Scientist: The target is the tautomerase PptA from Thermodesulfobacteriota: MSNKGFSRREFMVKGTIGLGLAVTFELSGLGGAVNARAVKALAAEAAKERIMPHVSVMLWPGRSEEDKKRLAEAITEDVVRITGASPASVSVSIEDVPSDEWKERVYDPEVRDKADLLYKKPGYSM

The starting binder is a nanobody, numbered sequentially along its chain: QVQLVESGGGLVQPGRSLRLSCAASGYTISKNYLAWYRQAPGKQRELVASIFSSDSTYYADSVKGRFTISRDNGKNTVYLQMNSLKPEDTAVYYCNVDMGEYWGQGTQVTVSS

Backbone model:
């Protein structure tokens, strides 16, 4: 399966949300209590640690390495802010794809064939 | 050539504070993502705190409210202020820059009575 992403700054975020977080308490008598709020907090914390977003960016050539690093940081920051993922869980790849290969390597497999997955659609077609 | 030198570690009692420093050369910290990681014996390295070029920050839940990441652009240095230290904070602390590319050699923090 290809990990190729969206064209022209469109992004697809794939994340694995971690396992459900049943914390088993073994309590004797009435001394301990697990309330729903405490279980929910533990579940939210473990879910953050199990969110593994990867963002694949594909571009026409010409962007400098400095710009690519700035883009990767901005994407990471947005993913962390919006999803709650740890920055350590986020990976960002940026791949240059020549314009004469764009239809076959990017547009057809990631845009046309995955139209139902696009949360932002292009204003063009190929 | 990027060089990162961590300092400020040591042995302290629980409840005390330490401030770690990471001085960078060959790399400009003012416009970049910066992070502190830690690694305890037998465990994988884990993210402790980061600061984005926007100055927004992220903290691991285990250190929230106790640790603060900051930077001094004039000294090209990133800091980790560690308050209310616990034995569980015992680890080698590393600074990391360039989105994971460059690491310092680490500084030991030991919290023990």
């Amino acid at each position: 399966m290809s990990n190729k992403g969206f064209s022209r700054r469109e992004f697809m975020v794939k994340g694995t949300i971690g396992l459900g977080l049943a914390v088993t308490f073994e309590l004797s008598g009435l001394g301990g209590a697990v309330n729903a709020r405490a279980v929910k907090a533990l579940a939210a914390e473990a879910a953050k640690e199990r969110i593994m977003p990867h963002v694949s960016v594909m571009l026409w050539p010409g962007r400098s390495e400095e710009d690519k690093k700035r883009l990767a940081e901005a994407i990471t920051e947005d993913v962390v802010r919006i999803t709650g993922a740890s920055p350590a869980s986020v990976s960002v790849s940026i791949e240059d794809v020549p314009s004469d290969e764009w239809k076959e390597r990017v547009y057809d497999p990631e845009v046309r064939d995955k139209a139902d997955l696009l949360y932002k659609k292009p204003g063009y077609s190929m | 050539q990027v060089q990162l030198v961590e300092s400020g570690g040591g042995l302290v009692q629980p409840g005390r504070s330490l401030r770690l420093s990471c001085a960078a050369s060959g790399y400009t910290i003012s416009k970049n993502y910066l992070a502190w990681y830690r690694q305890a014996p037998g465990k994988q390295r884990e993210l402790v705190a980061s600061i984005f070029s926007s100055d927004s920050t992220y903290y691991a839940d285990s250190v929230k409210g106790r640790f603060t990441i900051s930077r001094d652009n004039g000294k090209n240095t990133v800091y980790l202020q560690m308050n209310s230290l616990k034995p569980e904070d015992t680890a080698v602390y590393y600074c990391n820059v360039d989105m994971g590319e460059y690491w310092g050699q680490g500084t030991q923090v030991t919290v023990s009575s």

Colleague: All the structures and binding effects we discuss come from computation, not from experiment.

Scientist: Should S56Y, in the binder's CDR2, be considered a gain-of-binding variant?

Colleague: Yes, it is predicted to gain binding. The serine donates a hydrogen bond to the target's E77. Tyrosine gives that up but lies against both E77 and R81, on a target helix. Although those residues have charged tips, their carbon stems offer a surface for a ring, and covering it probably outweighs the lost bond. This mutant becomes the template, the best design so far, on which further substitutions are made and judged.

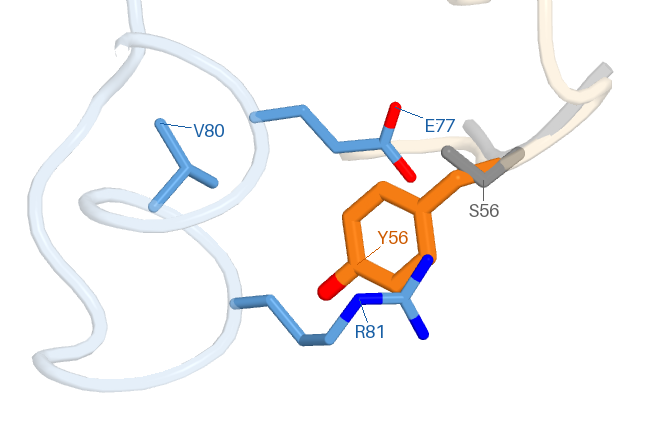
S56Y beside target residues E77, V80 and R81, with the old side chain in gray, the new one in orange and the target's residues in blue. Each close-up shows one of several predicted models, with close polar atoms joined by dashes; only those that persist from model to model count as bonds in the text.

Scientist: Is complex formation favoured or disfavoured by M99L, in CDR3?

Colleague: Neither; predicted formation is essentially unaffected. Methionine rests against the target's E73 and T76, while leucine touches A72 and E73. One hydrophobic side chain replaces another and covers a neighbouring patch of helix, apparently an even trade. The template keeps M99.

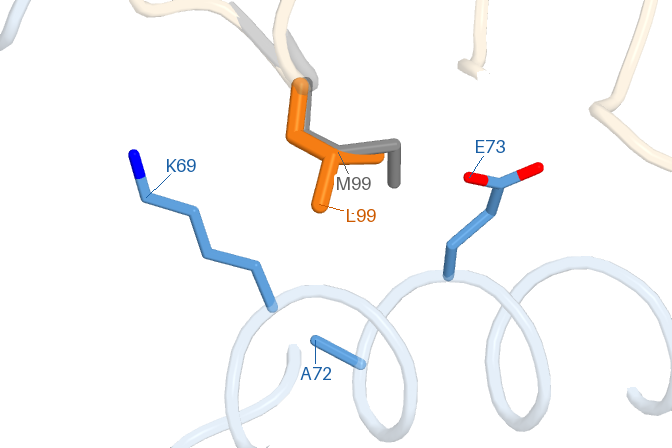
M99L near target residues K69, A72 and E73, with the old binder laid onto the new pose.

Scientist: Does combining Y33S in CDR1 with S54T and Y56I in CDR2 reduce the binder's affinity?

Colleague: Yes, it reduces the predicted affinity. Serine at 33 still touches the target's E73, but loses the backbone hydrogen bond to it and the contact with P87. Threonine at 54 keeps the hydrogen bond to E77 and also leans against that residue. Isoleucine at 56 meets E77 but no longer reaches R81. Elsewhere, the binder's F52 picks up the target's V80, and its M99 trades T76 for A72. Removing the aromatic rings may be the cost, but no single substitution can be blamed, and none is kept.

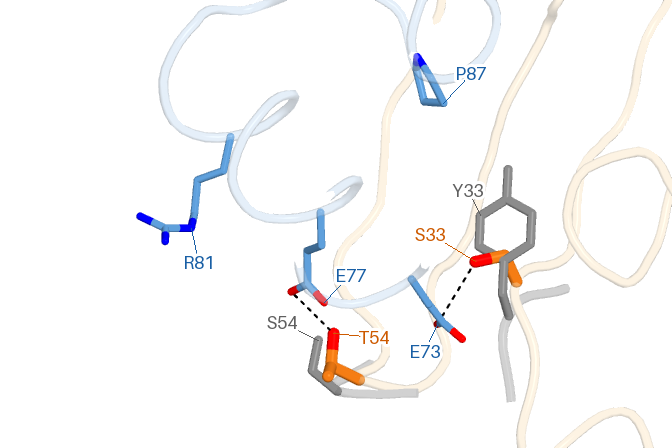
Y33S and S54T with target residues E73, E77, R81 and P87.

Scientist: Does L34A, in CDR1, disrupt the binder's association with the target?

Colleague: No, modelled association is about the same. Neither leucine nor alanine makes steady contact with the target here, which may be why the smaller side chain is tolerated. The neighbouring binder residue Y33 loses touch with the target's P87 at no evident cost. The template stays as it is.

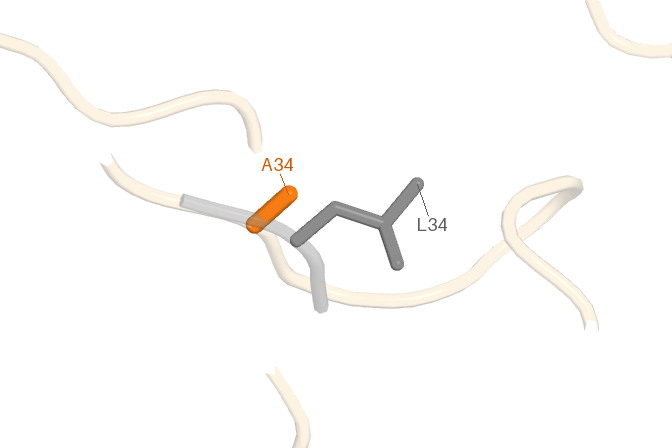
L34A, with no target residue close enough to be drawn.

Scientist: Does F52K, in CDR2, sacrifice binding strength?

Colleague: Yes, a great deal of predicted strength is sacrificed. The phenylalanine sits amid the target's E73, T76, E77 and P87. With lysine, the complex cannot be placed reliably, so there are no new contacts to describe. A positive charge might seem suited to those glutamates, but the site probably needs a flat, nonpolar ring that a flexible, charged chain cannot imitate. F52 stays.

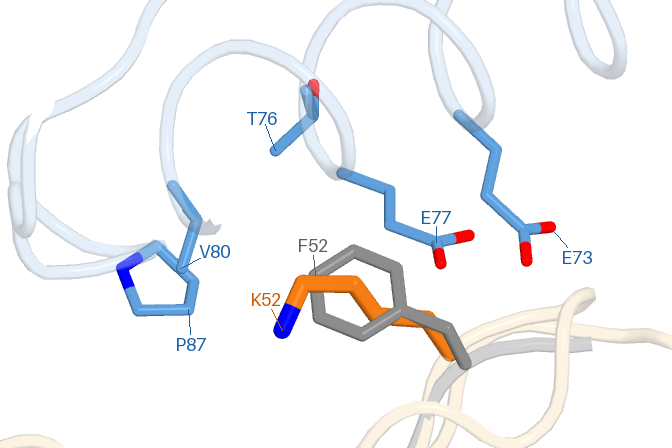
F52K with target residues E73, T76, E77, V80 and P87, the variant laid onto the earlier design's pose.

Scientist: Would D98M, in CDR3, count as a gain-of-binding variant?

Colleague: No, it is predicted to be neutral. Aspartate forms a salt bridge with the target's K69, whereas methionine settles against E73 and T76. Meanwhile, the binder's M99 loses E73, its framework residues Y37 and L47 lose A88, and its D61 comes near the like-charged E45 of the target. The new nonpolar contact may offset these drawbacks, so the salt bridge looks replaceable. With no net gain, the template retains D98.

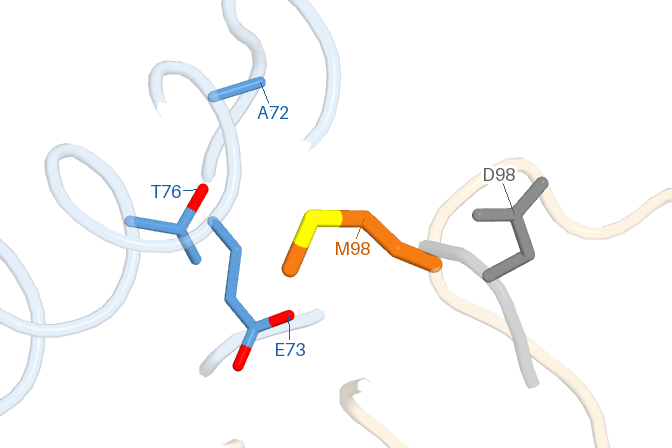
D98M with target residues A72, E73 and T76, the old binder laid onto the new pose.

Scientist: Is complex formation favoured or disfavoured by Y56E?

Colleague: Disfavoured, according to the prediction. Where tyrosine covers the target's E77 and R81, glutamate only grazes E77 and forms no salt bridge with R81. The binder's M99 also loses the target's T76. The likely problem is the loss of the ring's surface, perhaps made worse by putting an acid beside an acid. The template keeps its tyrosine.

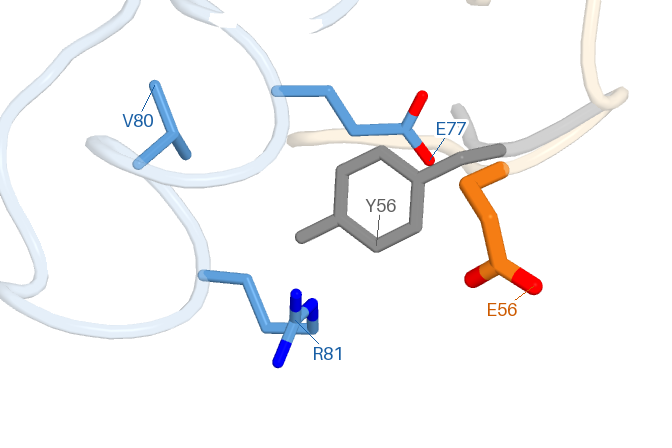
Y56E with target residues E77, V80 and R81.

Scientist: Does S54W reduce the binder's affinity for the target?

Colleague: Yes, the computed affinity falls. Serine's hydrogen bond to the target's E77 gives way to tryptophan lying against A74 and E77, and the binder's M99 again loses T76. This resembles the trade made at position 56, yet here the added surface does not seem to repay the lost bond. A small hydroxyl appears to suit this spot better, and S54 remains.

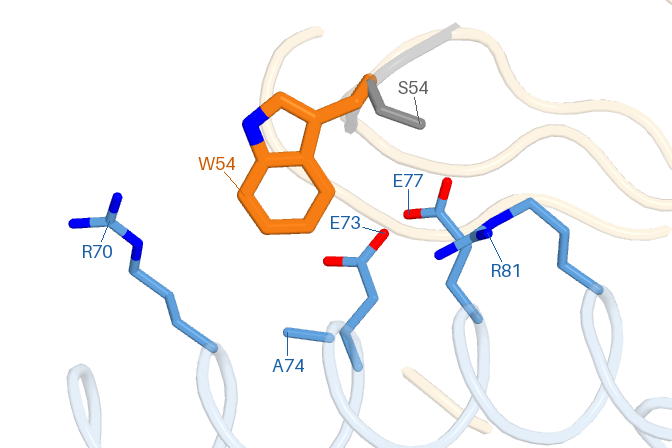
S54W with target residues R70, E73, A74, E77 and R81.

Scientist: Does Y56P disrupt association?

Colleague: Yes, association is disrupted in the model. Proline touches the target's E77 but falls short of R81. The changes also spread: the binder's Y33 loses its backbone hydrogen bond to E73, its F52 loses P87, and its M99 loses T76. Besides being short, proline restricts the backbone, so it may alter how CDR2 sits on the target. It is not carried forward.

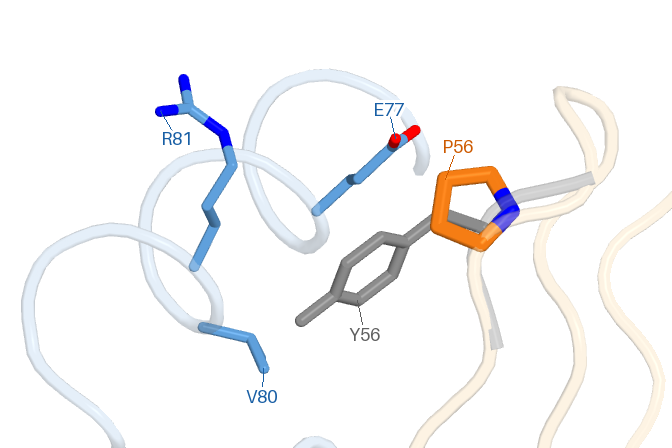
Y56P with target residues E77, V80 and R81.

Scientist: Do L34A, S50T and M99L together sacrifice binding strength?

Colleague: No, predicted strength improves. At position 50 in CDR2, serine hardly reaches the target's P87, while threonine, with its extra methyl group, rests against it. Leucine at 99 now contacts K69 and E73, where methionine met E73 and T76. Position 34 still has no steady contact. On the other side of the balance, the binder's Y33 loses P87 and its backbone bond to E73, and its D61 approaches the target's E45.

Since L34A and M99L are each neutral alone, S50T is a tempting explanation. But no mutant isolates it, and the substitutions may depend on one another. All three join Y56 in the new template.

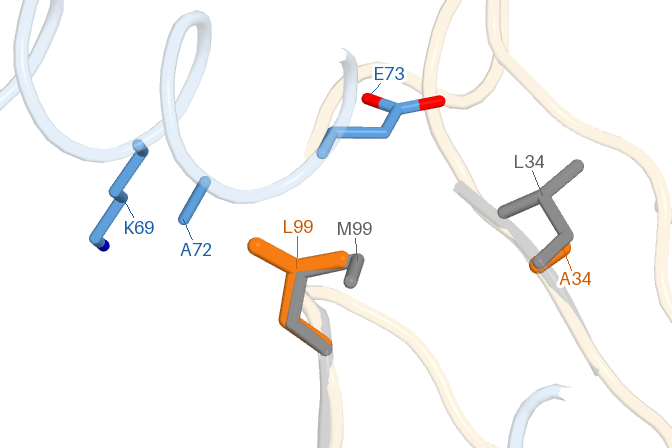
M99L and L34A with target residues K69, A72 and E73, the old binder laid onto the new pose.

Scientist: Should S54A be considered a gain-of-binding variant?

Colleague: No, it is expected to lose binding. Alanine is serine without the hydroxyl, so the hydrogen bond to the target's E77 disappears and only a faint contact remains. A smaller and a much larger replacement have now each lost that bond and fared worse, which suggests that the bond itself matters. The template keeps S54.

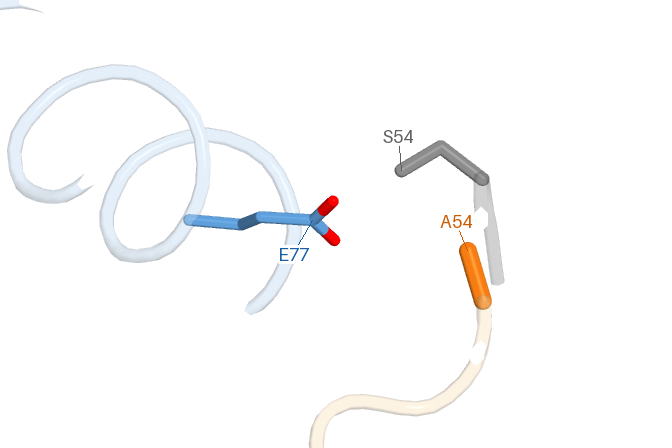
S54A beside target residue E77.

Scientist: Is complex formation favoured or disfavoured by Y33W?

Colleague: Neither; the prediction hardly changes. Tryptophan lies against the target's E73, as tyrosine does. The pose shifts, and the binder's D98 no longer nestles against the target's K69. The larger ring finds no new partner, so extra bulk seems to buy nothing here, and the template is unchanged.

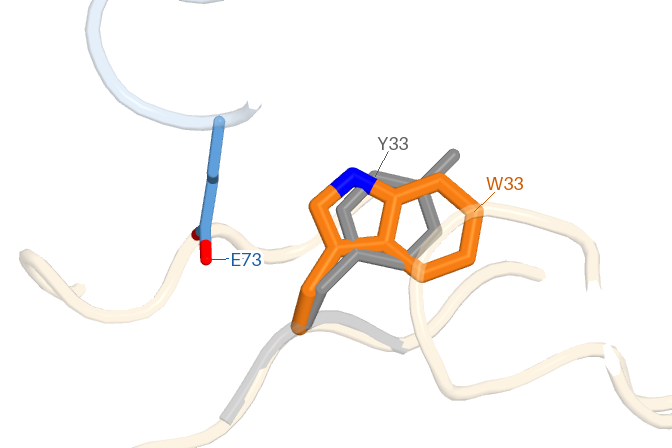
Y33W beside target residue E73, with the old binder laid onto the new pose.

Scientist: Does F52L reduce the binder's affinity?

Colleague: Yes, it sharply reduces the predicted affinity. Phenylalanine spans the target's E73, T76, E77 and P87, but leucine yields no trustworthy binding pose. Leucine is uncharged, so the earlier result with lysine is unlikely to be about charge alone. Being hydrophobic is apparently not enough, and the ring's size and flat shape probably matter. F52 is retained.

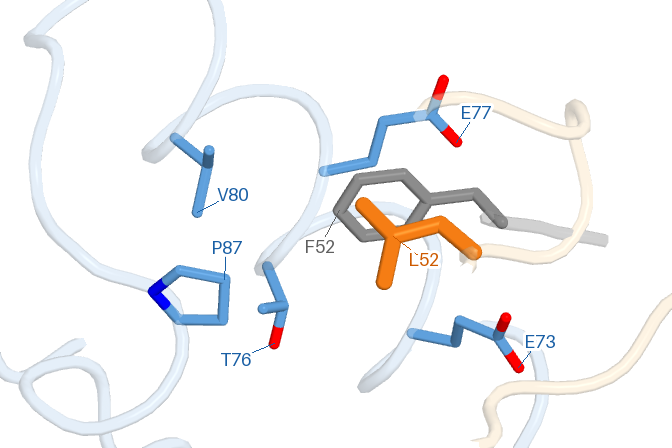
F52L with target residues E73, T76, E77, V80 and P87.

Scientist: Does the combination of F52Y, S54D and D98M disrupt association with the target?

Colleague: Yes, modelled association is severely disrupted. These substitutions alter the central ring, the hydrogen bond to the target's E77 and the salt bridge to its K69, and no dependable pose emerges. Tyrosine may push a hydroxyl into a snug site, and aspartate at 54 would set a negative charge beside E77. D98M is neutral on the earlier template, which points toward the CDR2 substitutions, but their effects cannot be separated. None is kept.

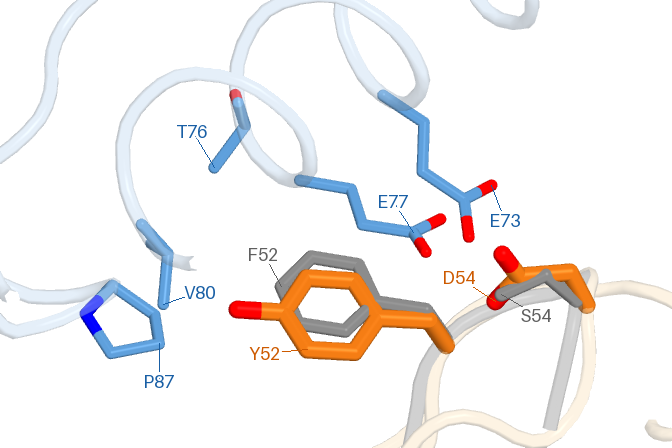
F52Y and S54D with target residues E73, T76, E77, V80 and P87, the variant laid onto the earlier design's pose.

Scientist: Does E101K, in CDR3, sacrifice binding strength?

Colleague: No, computed strength is preserved. The glutamate has no lasting contact with the target. Lysine comes near the target's K69, a like charge, but any repulsion seems too weak to matter, perhaps because flexible side chains at the edge of an interface can move apart in water. The template keeps E101.

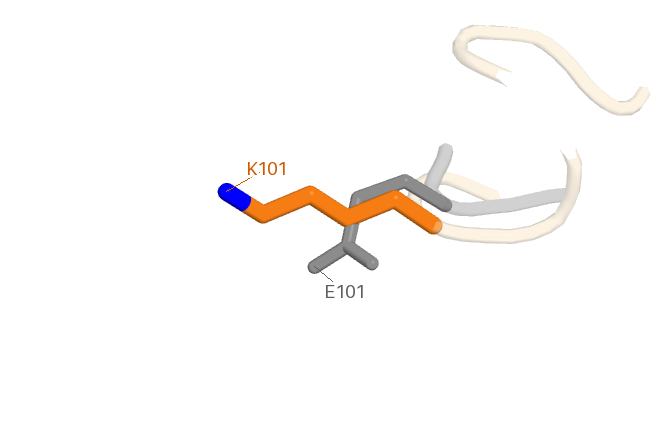
E101K, with no target residue close enough to be drawn.

Scientist: Is Y33L a gain-of-binding variant?

Colleague: Yes, it gains binding in the prediction. Leucine keeps tyrosine's contact with the target's E73 and restores the backbone hydrogen bond to it. The binder's neighbouring N32 also forms a hydrogen bond to E73, while its D98 fits less closely against the target's K69 but keeps the salt bridge. A moderately sized side chain may let CDR1 settle against E73 in a way that tyrosine and tryptophan do not on this template. This mutant becomes the template.

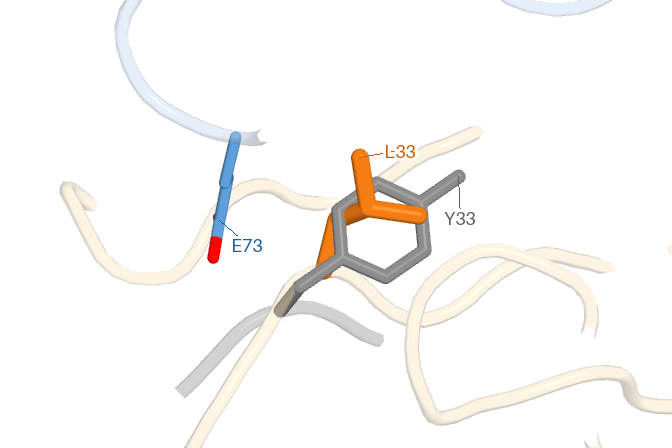
Y33L beside target residue E73.

Scientist: Is complex formation favoured or disfavoured by Y56F?

Colleague: Neither; formation is predicted to be about the same. Phenylalanine covers the target's E77 and R81 just as tyrosine does, and adds a contact with V80 that brings no clear benefit. The hydroxyl therefore looks dispensable, and the ring is probably what counts. The template keeps Y56.

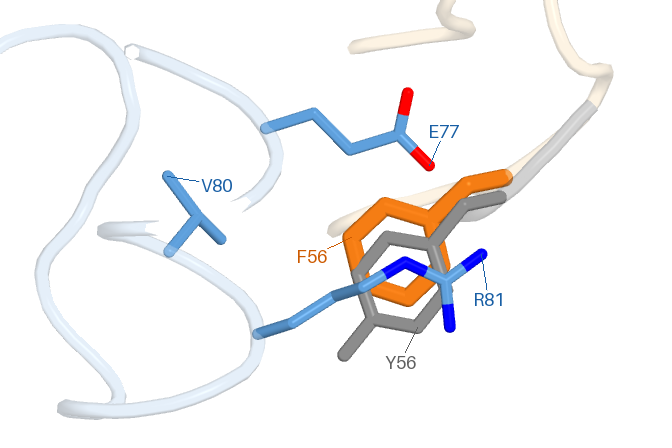
Y56F with target residues E77, V80 and R81.

Scientist: Which design comes out best overall?

Colleague: The one carrying Y33L, L34A, S50T, S56Y and M99L. It is predicted to bind far better than the starting nanobody, although its modelled interface is only moderately certain, and whether it really binds is unknown.

Its sequence is: QVQLVESGGGLVQPGRSLRLSCAASGYTISKNLAAWYRQAPGKQRELVATIFSSDYTYYADSVKGRFTISRDNGKNTVYLQMNSLKPEDTAVYYCNVDLGEYWGQGTQVTVSS

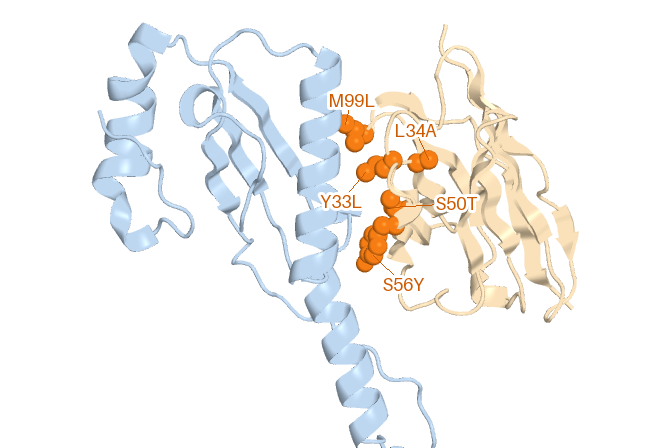
The whole final complex, with the target in pale blue, the binder in pale orange and the side chains that differ from the start as orange spheres.

Scientist: So what does this target want from a binder?

Colleague: The predictions favour a binder that covers the helical face from the target's K69 to R81, together with the nearby P87 and A88. CDR2 carries much of this. It needs phenylalanine at 52 in the centre, a small hydrogen-bond donor such as serine at 54 for the target's E77, and an aromatic ring at 56, either tyrosine or phenylalanine, across E77 and R81.

Around that core, the best design has leucine at 33 and hydrogen bonds to the target's E73 from the binder's N32, S53 and the backbone of L33. Its T50, Y58, L47 and Y37 cover the region around the target's P87 and A88, though their individual contributions are untested. CDR3 is more forgiving, accepting methionine or leucine at 99 and either a salt bridge or a nonpolar contact at 98.

The predictions argue against lysine or leucine at 52, giving up the hydroxyl at 54, and glutamate or proline at 56. Although the site is rich in charged residues, they mainly favour well-fitted nonpolar side chains on its surface, with neutral hydrogen-bond donors meeting its glutamates.